# Reading a series of nanobody edits against FliJ

The target is the flagellar FliJ protein from *Enterococcus*.

Target sequence: MEKDTNEKLRRNYAEQIVEKERAMDQLSKEKKQIQTIFGTLEYELTRNFRELEQLNAEVIHKGGKSTRWEQEELSGKQRYLRGFLQQQTHELSQRYTKATAQSNEERLQLQRERSRLSWD

Starting nanobody sequence: EVQLVESGGGLVKPGGSLRLSCAASGFTVSDYIMFWFRQAPGKEREFVSAILPGDDTLYADSVKGRFTISRDNAKNSLYLQMNSLRAEDTAVYYCVTFILTQSSAGIYWGQGTLVTVSS

A model of the two together, with the target as the first chain:
Amino acid sequence: MEKDTNEKLRRNYAEQIVEKERAMDQLSKEKKQIQTIFGTLEYELTRNFRELEQLNAEVIHKGGKSTRWEQEELSGKQRYLRGFLQQQTHELSQRYTKATAQSNEERLQLQRERSRLSWD
Amino acid sequence: EVQLVESGGGLVKPGGSLRLSCAASGFTVSDYIMFWFRQAPGKEREFVSAILPGDDTLYADSVKGRFTISRDNAKNSLYLQMNSLRAEDTAVYYCVTFILTQSSAGIYWGQGTLVTVSS
Repeated sequence: MEKDTNEKLRRNYAEQIVEKERAMDQLSKEKKQIQTIFGTLEYELTRNFRELEQLNAEVIHKGGKSTRWEQEELSGKQRYLRGFLQQQTHELSQRYTKATAQSNEERLQLQRERSRLSWD
Repeated sequence: EVQLVESGGGLVKPGGSLRLSCAASGFTVSDYIMFWFRQAPGKEREFVSAILPGDDTLYADSVKGRFTISRDNAKNSLYLQMNSLRAEDTAVYYCVTFILTQSSAGIYWGQGTLVTVSS
């Protein structure tokens, strides 16, 4: 066992390495949650607009008053909302990827610093 | 710091109504997507409703036509009006958002409020 000087340093590095590993694990879990929730929203968006398109088609077939403007408005809203969700998903995912990579680089640096400590 | 606090849960008979509230602090609700999720005992969390910036709304098929999501920007609060309640609506309801600020990042869940629909 290192008698004095390096034992405290090795413990400190070990604690910091564990902290980085926990941070990376938490970031991975949050990223998966985000991807799952936005996937659900995209699925619900697609289903809701498909149902509205089918209802509009049924109204037109039965001689109702659905118009070209109503169909174009639905299409435009769907494109806007899908684009918004995709952009939010992308931005959040990129932040988590960058934060994970930074934590991993810091962990590797701590490991290198610890491995350079003298035993004698 | 970001906090979400749900309230308004309780026991109600089938066919009844209930209004859930979510008081938000640490961010402005009108700037973010706000969600309601629910979790029945022994089941996975499921999407209920969302309201986007600009007030567009989405609903799960099982609640469409019965539930209404809204927000009050002056009170910084989110609401879920639940009408024509059914036994299958029994769950813990959660207020949820995604936030990217300088001091806060990620997904935030409230503690939940229990809704029980029972004859």

Every structure, gain and loss described here is a computational estimate, not a measurement.

## G106S

The first candidate makes the edit G106S in the binder's CDR3 loop and gives a predicted loss against the template, meaning the best design so far, here the starting sequence. Glycine only grazes target E30 and Y96, and the serine version cannot be placed reliably. Glycine may matter for its small size or backbone freedom.

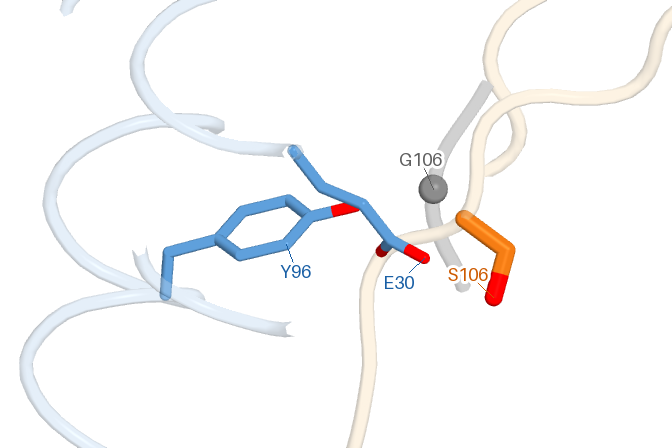
G106S, with the old residue in gray, the new side chain in orange and target E30 and Y96 in blue. The close-ups each come from a single predicted structure, whose polar contacts are dashed; the text follows the consensus of the predictions, so the two can differ.

## L58W

In CDR2, L58W brings a predicted loss. The leucine rests against target L45, while the candidate's binding arrangement is uncertain. Tryptophan is also hydrophobic, so its bulk is the likelier problem.

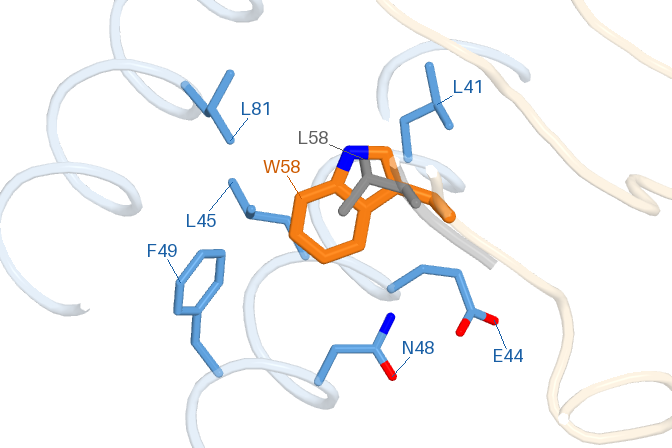
L58W among target L41, E44, L45, N48, F49 and L81.

## F98N

A predicted loss follows F98N in CDR3. The phenylalanine lies against a hydrophobic patch formed by target I34, I37, F38 and L92. The candidate has no dependable model, but a small polar amide would probably cover that patch poorly.

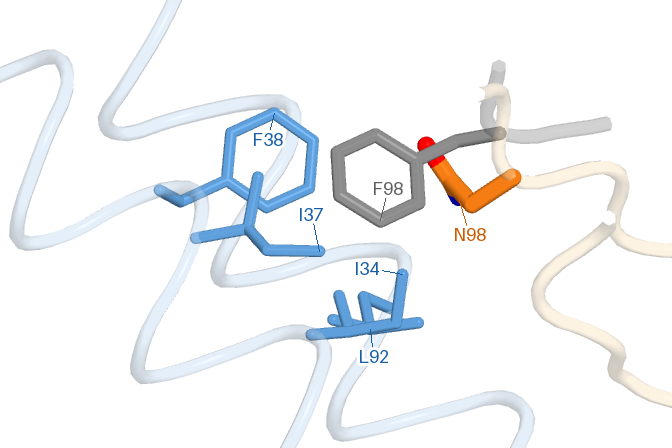
F98N with target I34, I37, F38 and L92.

## F98E and G106W

Pairing F98E with G106W in CDR3 yields a predicted loss. One edit puts charge where the ring meets the hydrophobic patch, and the other adds bulk near target E30 and Y96. The resulting structure is uncertain, and either edit could be responsible.

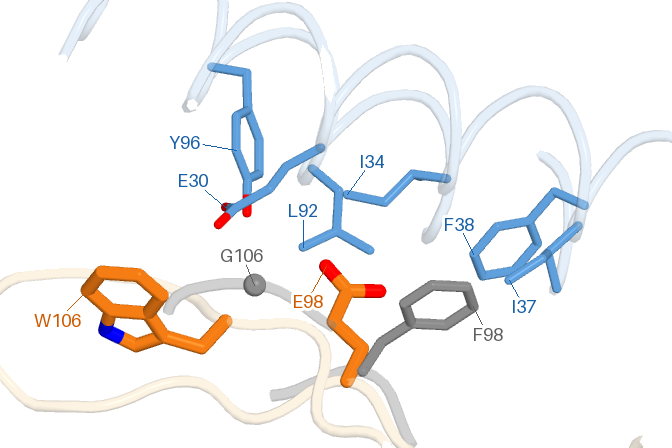
F98E and G106W laid onto the template's pose, with target E30, I34, I37, F38, L92 and Y96.

## G106D

G106D in CDR3 comes out as a predicted loss. Glycine's light touch on target E30 and Y96 gives way to an unresolved arrangement. Aspartate might repel E30, but neutral serine also loses, so removing glycine is the simpler explanation.

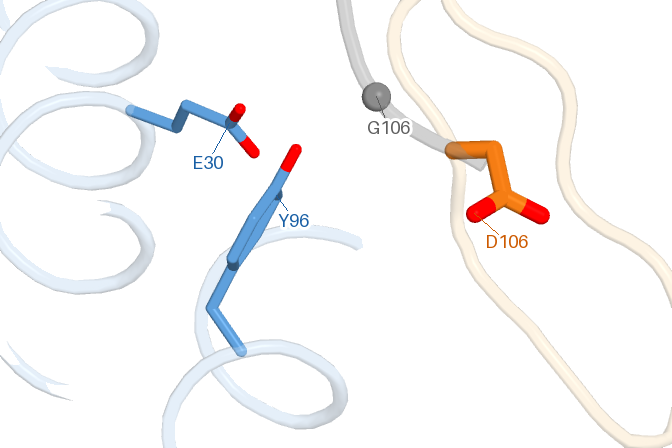
G106D beside target E30 and Y96.

## L58V and T101E

Together, L58V in CDR2 and T101E in CDR3 produce a large predicted gain, and both enter the template. Where leucine meets target L45, valine meets L41, E44 and L45, suggesting that a short, branched side chain sits better against this helix.

Binder position 101 only skims target R95 before and after, while neighboring binder L100 trades packing against R95 for a backbone hydrogen bond to it. This comparison alone cannot divide the credit between the edits.

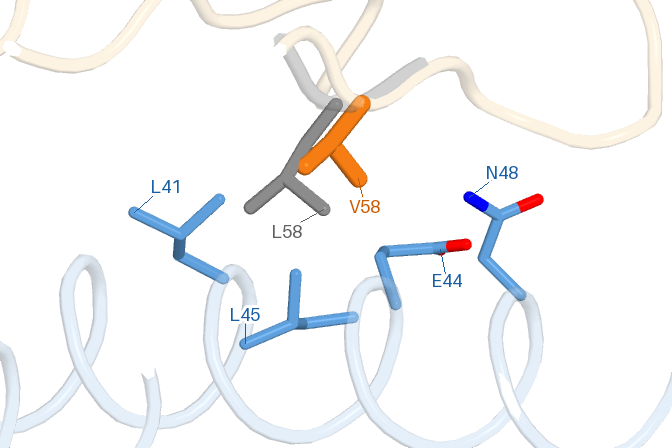
L58V with target L41, E44, L45 and N48.

## L100M and I107G

The CDR3 edits L100M and I107G give a predicted loss. Methionine keeps the contact with target L92 and the backbone bond to R95, but exchanges E91 for Q88. Glycine gives up isoleucine's packing against target E30 and Q33. New contacts elsewhere, including those from binder A105 and G106 to target Y96, apparently do not compensate, though neither edit is tested alone.

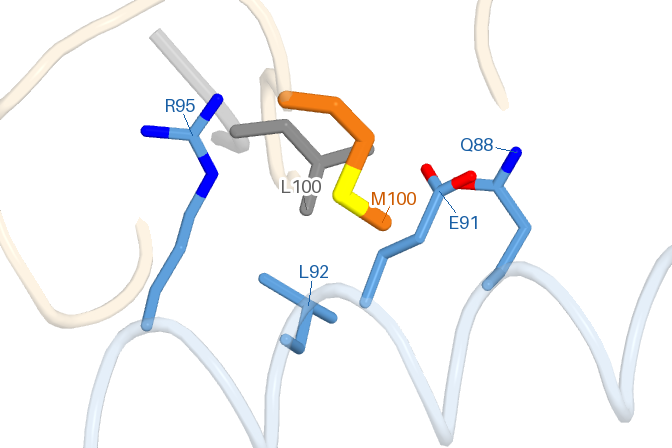
L100M with target Q88, E91, L92 and R95.

## V58R

With V58R in CDR2, the predicted loss is large. Valine fits against target L41, E44 and L45, whereas the arginine candidate finds no trustworthy placement. Although arginine could in principle pair with E44, its long, charged side chain probably suits this partly hydrophobic site poorly.

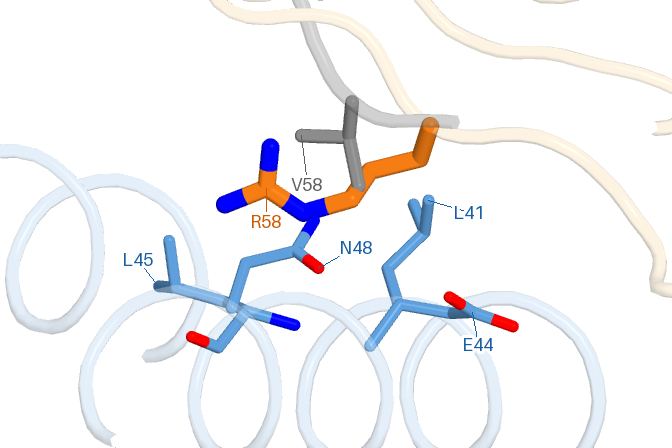
V58R near target L41, E44, L45 and N48.

## I33A and F35Y

Combining I33A and F35Y in CDR1 causes a large predicted loss. In the template, binder I33 touches target F38, L41 and F84, and binder F35 touches target I37 and L41. Alanine may leave a gap, and tyrosine may push a hydroxyl into nonpolar surroundings. With paired edits and an uncertain structure, these possibilities remain unseparated.

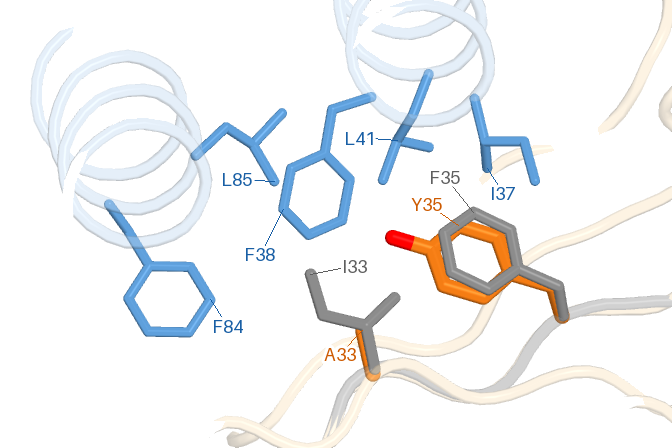
I33A and F35Y laid onto the template's pose, with target I37, F38, L41, F84 and L85.

## G106A

G106A adds a methyl group in CDR3 and registers a predicted loss. Both residues just brush target Y96. Nearby, the backbone hydrogen bond to target R95 moves from binder L100 to E101. This hints at a loop adjustment, but the contacts do not clearly explain the loss.

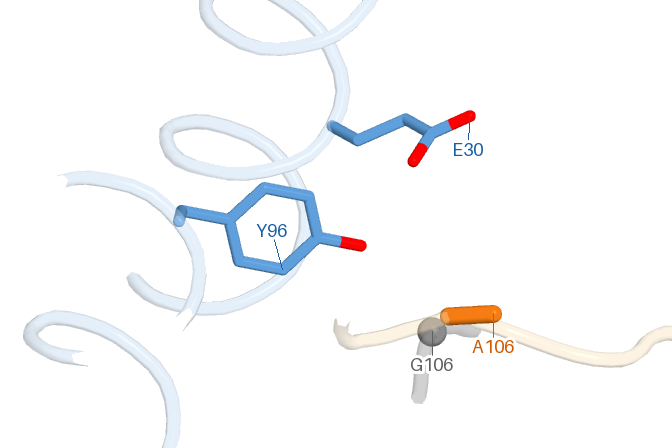
G106A beside target E30 and Y96.

## F98W and A105S

The candidate carrying F98W and A105S in CDR3 shows a predicted loss. Tryptophan keeps target I37, F38 and L92 and hydrogen-bonds to Q88, but loses I34. Serine adds a hydrogen bond to target R95. Meanwhile, binder I33 loses target F38, and binder W109 loses target I37. The new polar bonds may not repay the disturbed packing, though neither edit can be singled out.

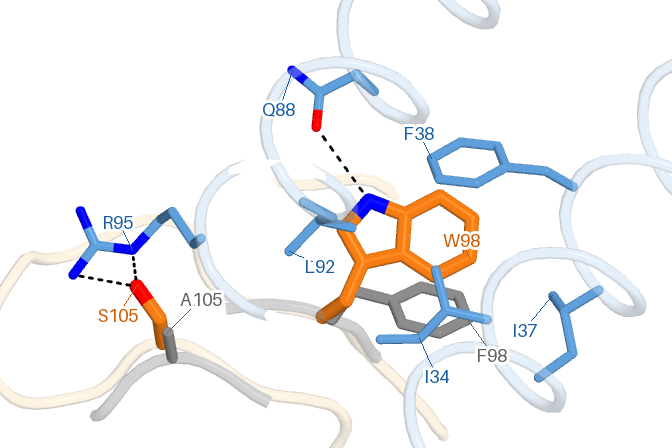
F98W and A105S with target I34, I37, F38, Q88, L92 and R95.

## I33F

A large predicted loss accompanies I33F in CDR1. Phenylalanine retains isoleucine's contacts with target F38, L41 and F84 and also reaches L85 and Q88, while binder W109 loses target I37. Touching more residues need not mean fitting better: the ring may alter how the whole binder sits.

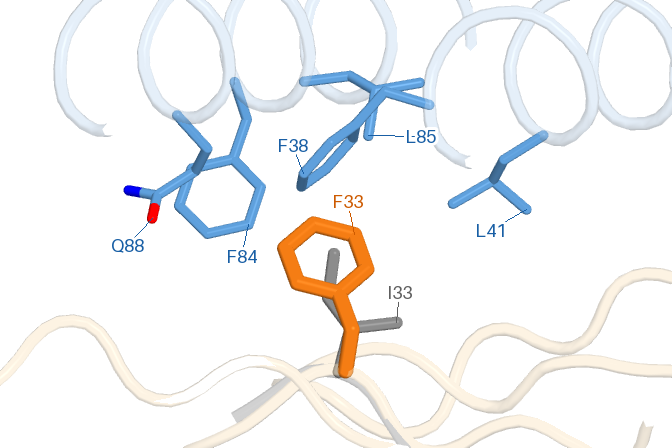
I33F among target F38, L41, F84, L85 and Q88.

## V58L

V58L restores the starting CDR2 residue, at a large predicted loss. Leucine touches target L41 and L45 as valine does, but reaches N48 instead of E44. Because binder E101 stays in place, this candidate isolates position 58 and supports valine as a major contributor to the earlier paired gain.

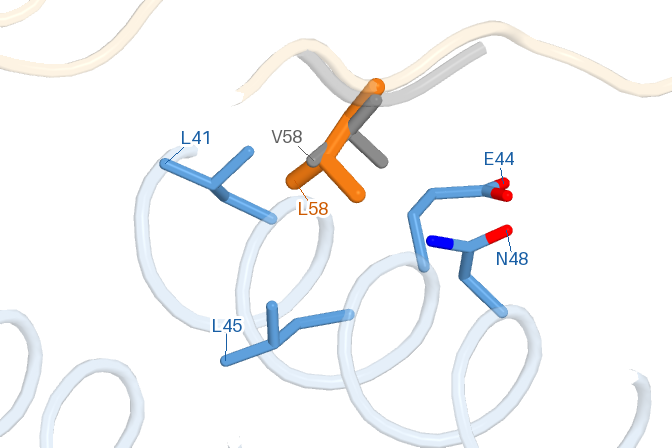
V58L with target L41, E44, L45 and N48.

## D56R

Reversing a CDR2 charge with D56R leads to a large predicted loss. Aspartate forms a salt bridge with target K77 and lies against L81. The arginine version cannot be positioned with confidence, but it would plausibly replace attraction to K77 with repulsion.

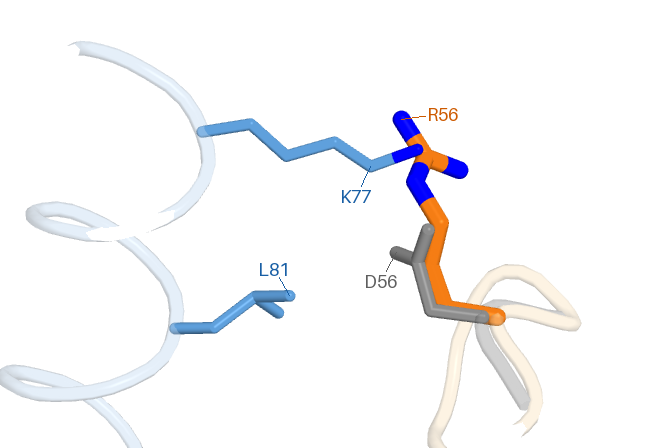
D56R laid onto the template's pose, with target K77 and L81.

## G106S alongside V58 and E101

On the current template, the CDR3 edit G106S is a predicted loss. Serine, like glycine, makes only marginal contact with target Y96. As with alanine here, binder L100 loses its backbone bond to target R95, consistent with a loop shape that favors glycine.

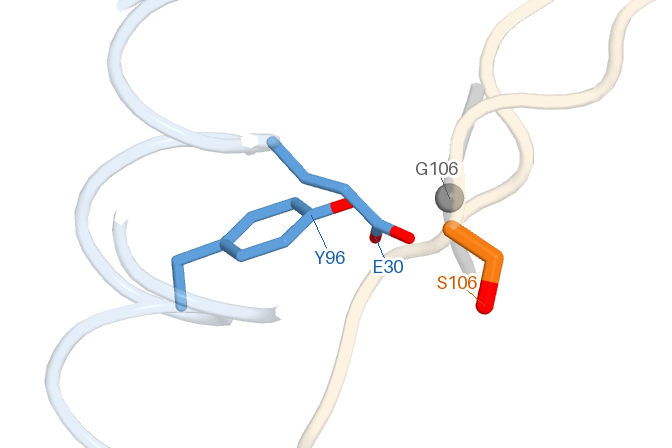
G106S near target E30 and Y96.

## D56E

Lengthening the CDR2 acid through D56E results in a predicted loss. Glutamate preserves both the salt bridge to target K77 and the contact with L81, so the contacts offer little explanation. Side-chain length may matter as well as charge.

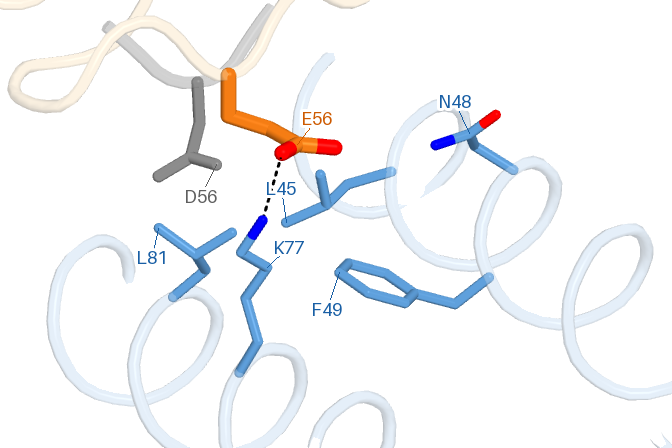
D56E with target L45, N48, F49, K77 and L81.

## A105Y

A105Y in CDR3 earns a predicted gain and joins the template. Alanine scarcely reaches target Y96, whereas tyrosine lies against both R95 and Y96. An aromatic ring offers a broad surface to arginine and to another ring, which may explain the benefit. Binder L100 also gains packing against target R95, and binder E101 takes over the backbone bond.

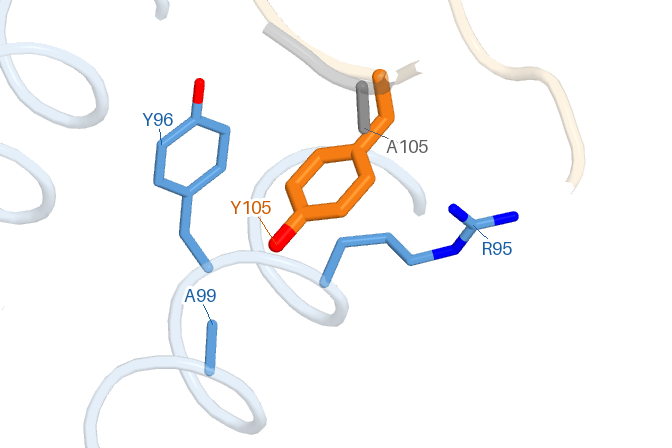
A105Y with target R95, Y96 and A99.

## F35V

In CDR1, F35V delivers a predicted gain and is carried forward. Valine keeps target L41 but gives up I37. Elsewhere, binder I107 gains target I34, and binder W109 gains packing and a hydrogen bond with target Q33. However, binder I33 and V58 lose target L41, and binder F98 loses target L92. The smaller residue may let the binder settle differently, though this mixed exchange does not establish why it helps.

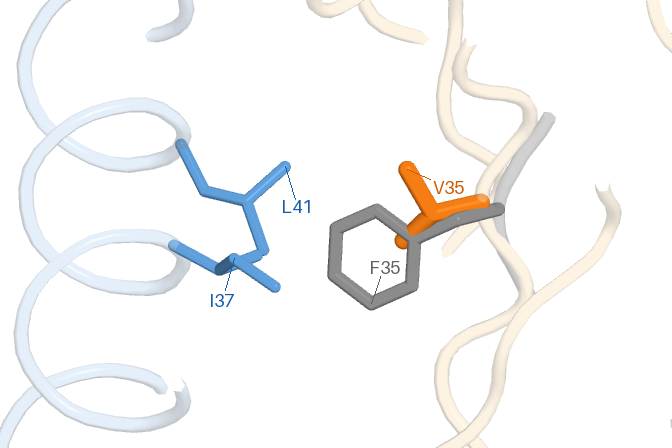
F35V beside target I37 and L41.

## L58V, T101E, A105Y and F35V together

The best design overall carries these four edits. It shows a large predicted gain over the start, and its interface is modelled with confidence.

Final sequence: EVQLVESGGGLVKPGGSLRLSCAASGFTVSDYIMVWFRQAPGKEREFVSAILPGDDTVYADSVKGRFTISRDNAKNSLYLQMNSLRAEDTAVYYCVTFILEQSSYGIYWGQGTLVTVSS

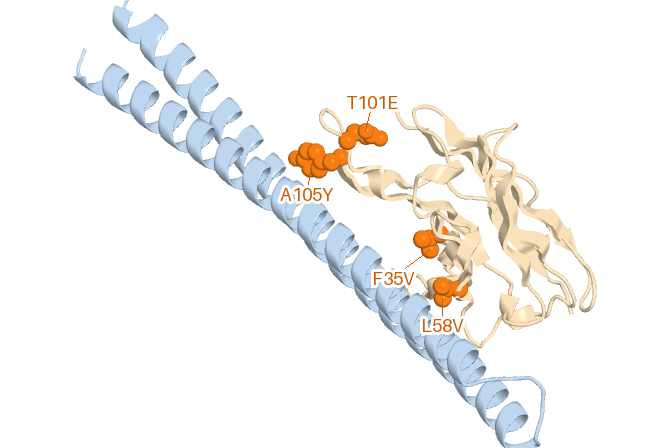
The whole final complex, with the target in pale blue, the binder in pale orange and side chains that differ from the start as orange spheres.

## What FliJ asks of a binder

The predictions favor carefully sized hydrophobic side chains against the target's helices. Binder F98 covers target I34, I37 and F38, while binder I33 meets target F38 and F84. Compact valines are preferred at binder position 35, facing target L41, and position 58, facing target E44 and L45. The binder's framework residues F37, F47 and W109 extend this surface, although no edit tests them.

Around that core, the predictions favor a short acid at binder position 56 for target K77, tyrosine at 105 against target R95 and Y96, and glycine at 106. Binder L100 and I107 are best retained, on the evidence of one paired edit.

The changes to avoid are larger side chains at binder position 58, phenylalanine at 33, a polar replacement at 98, a longer or positive residue at 56, and substitutions for G106. In these predictions, a side chain's fit is a better guide than how many neighbors it touches.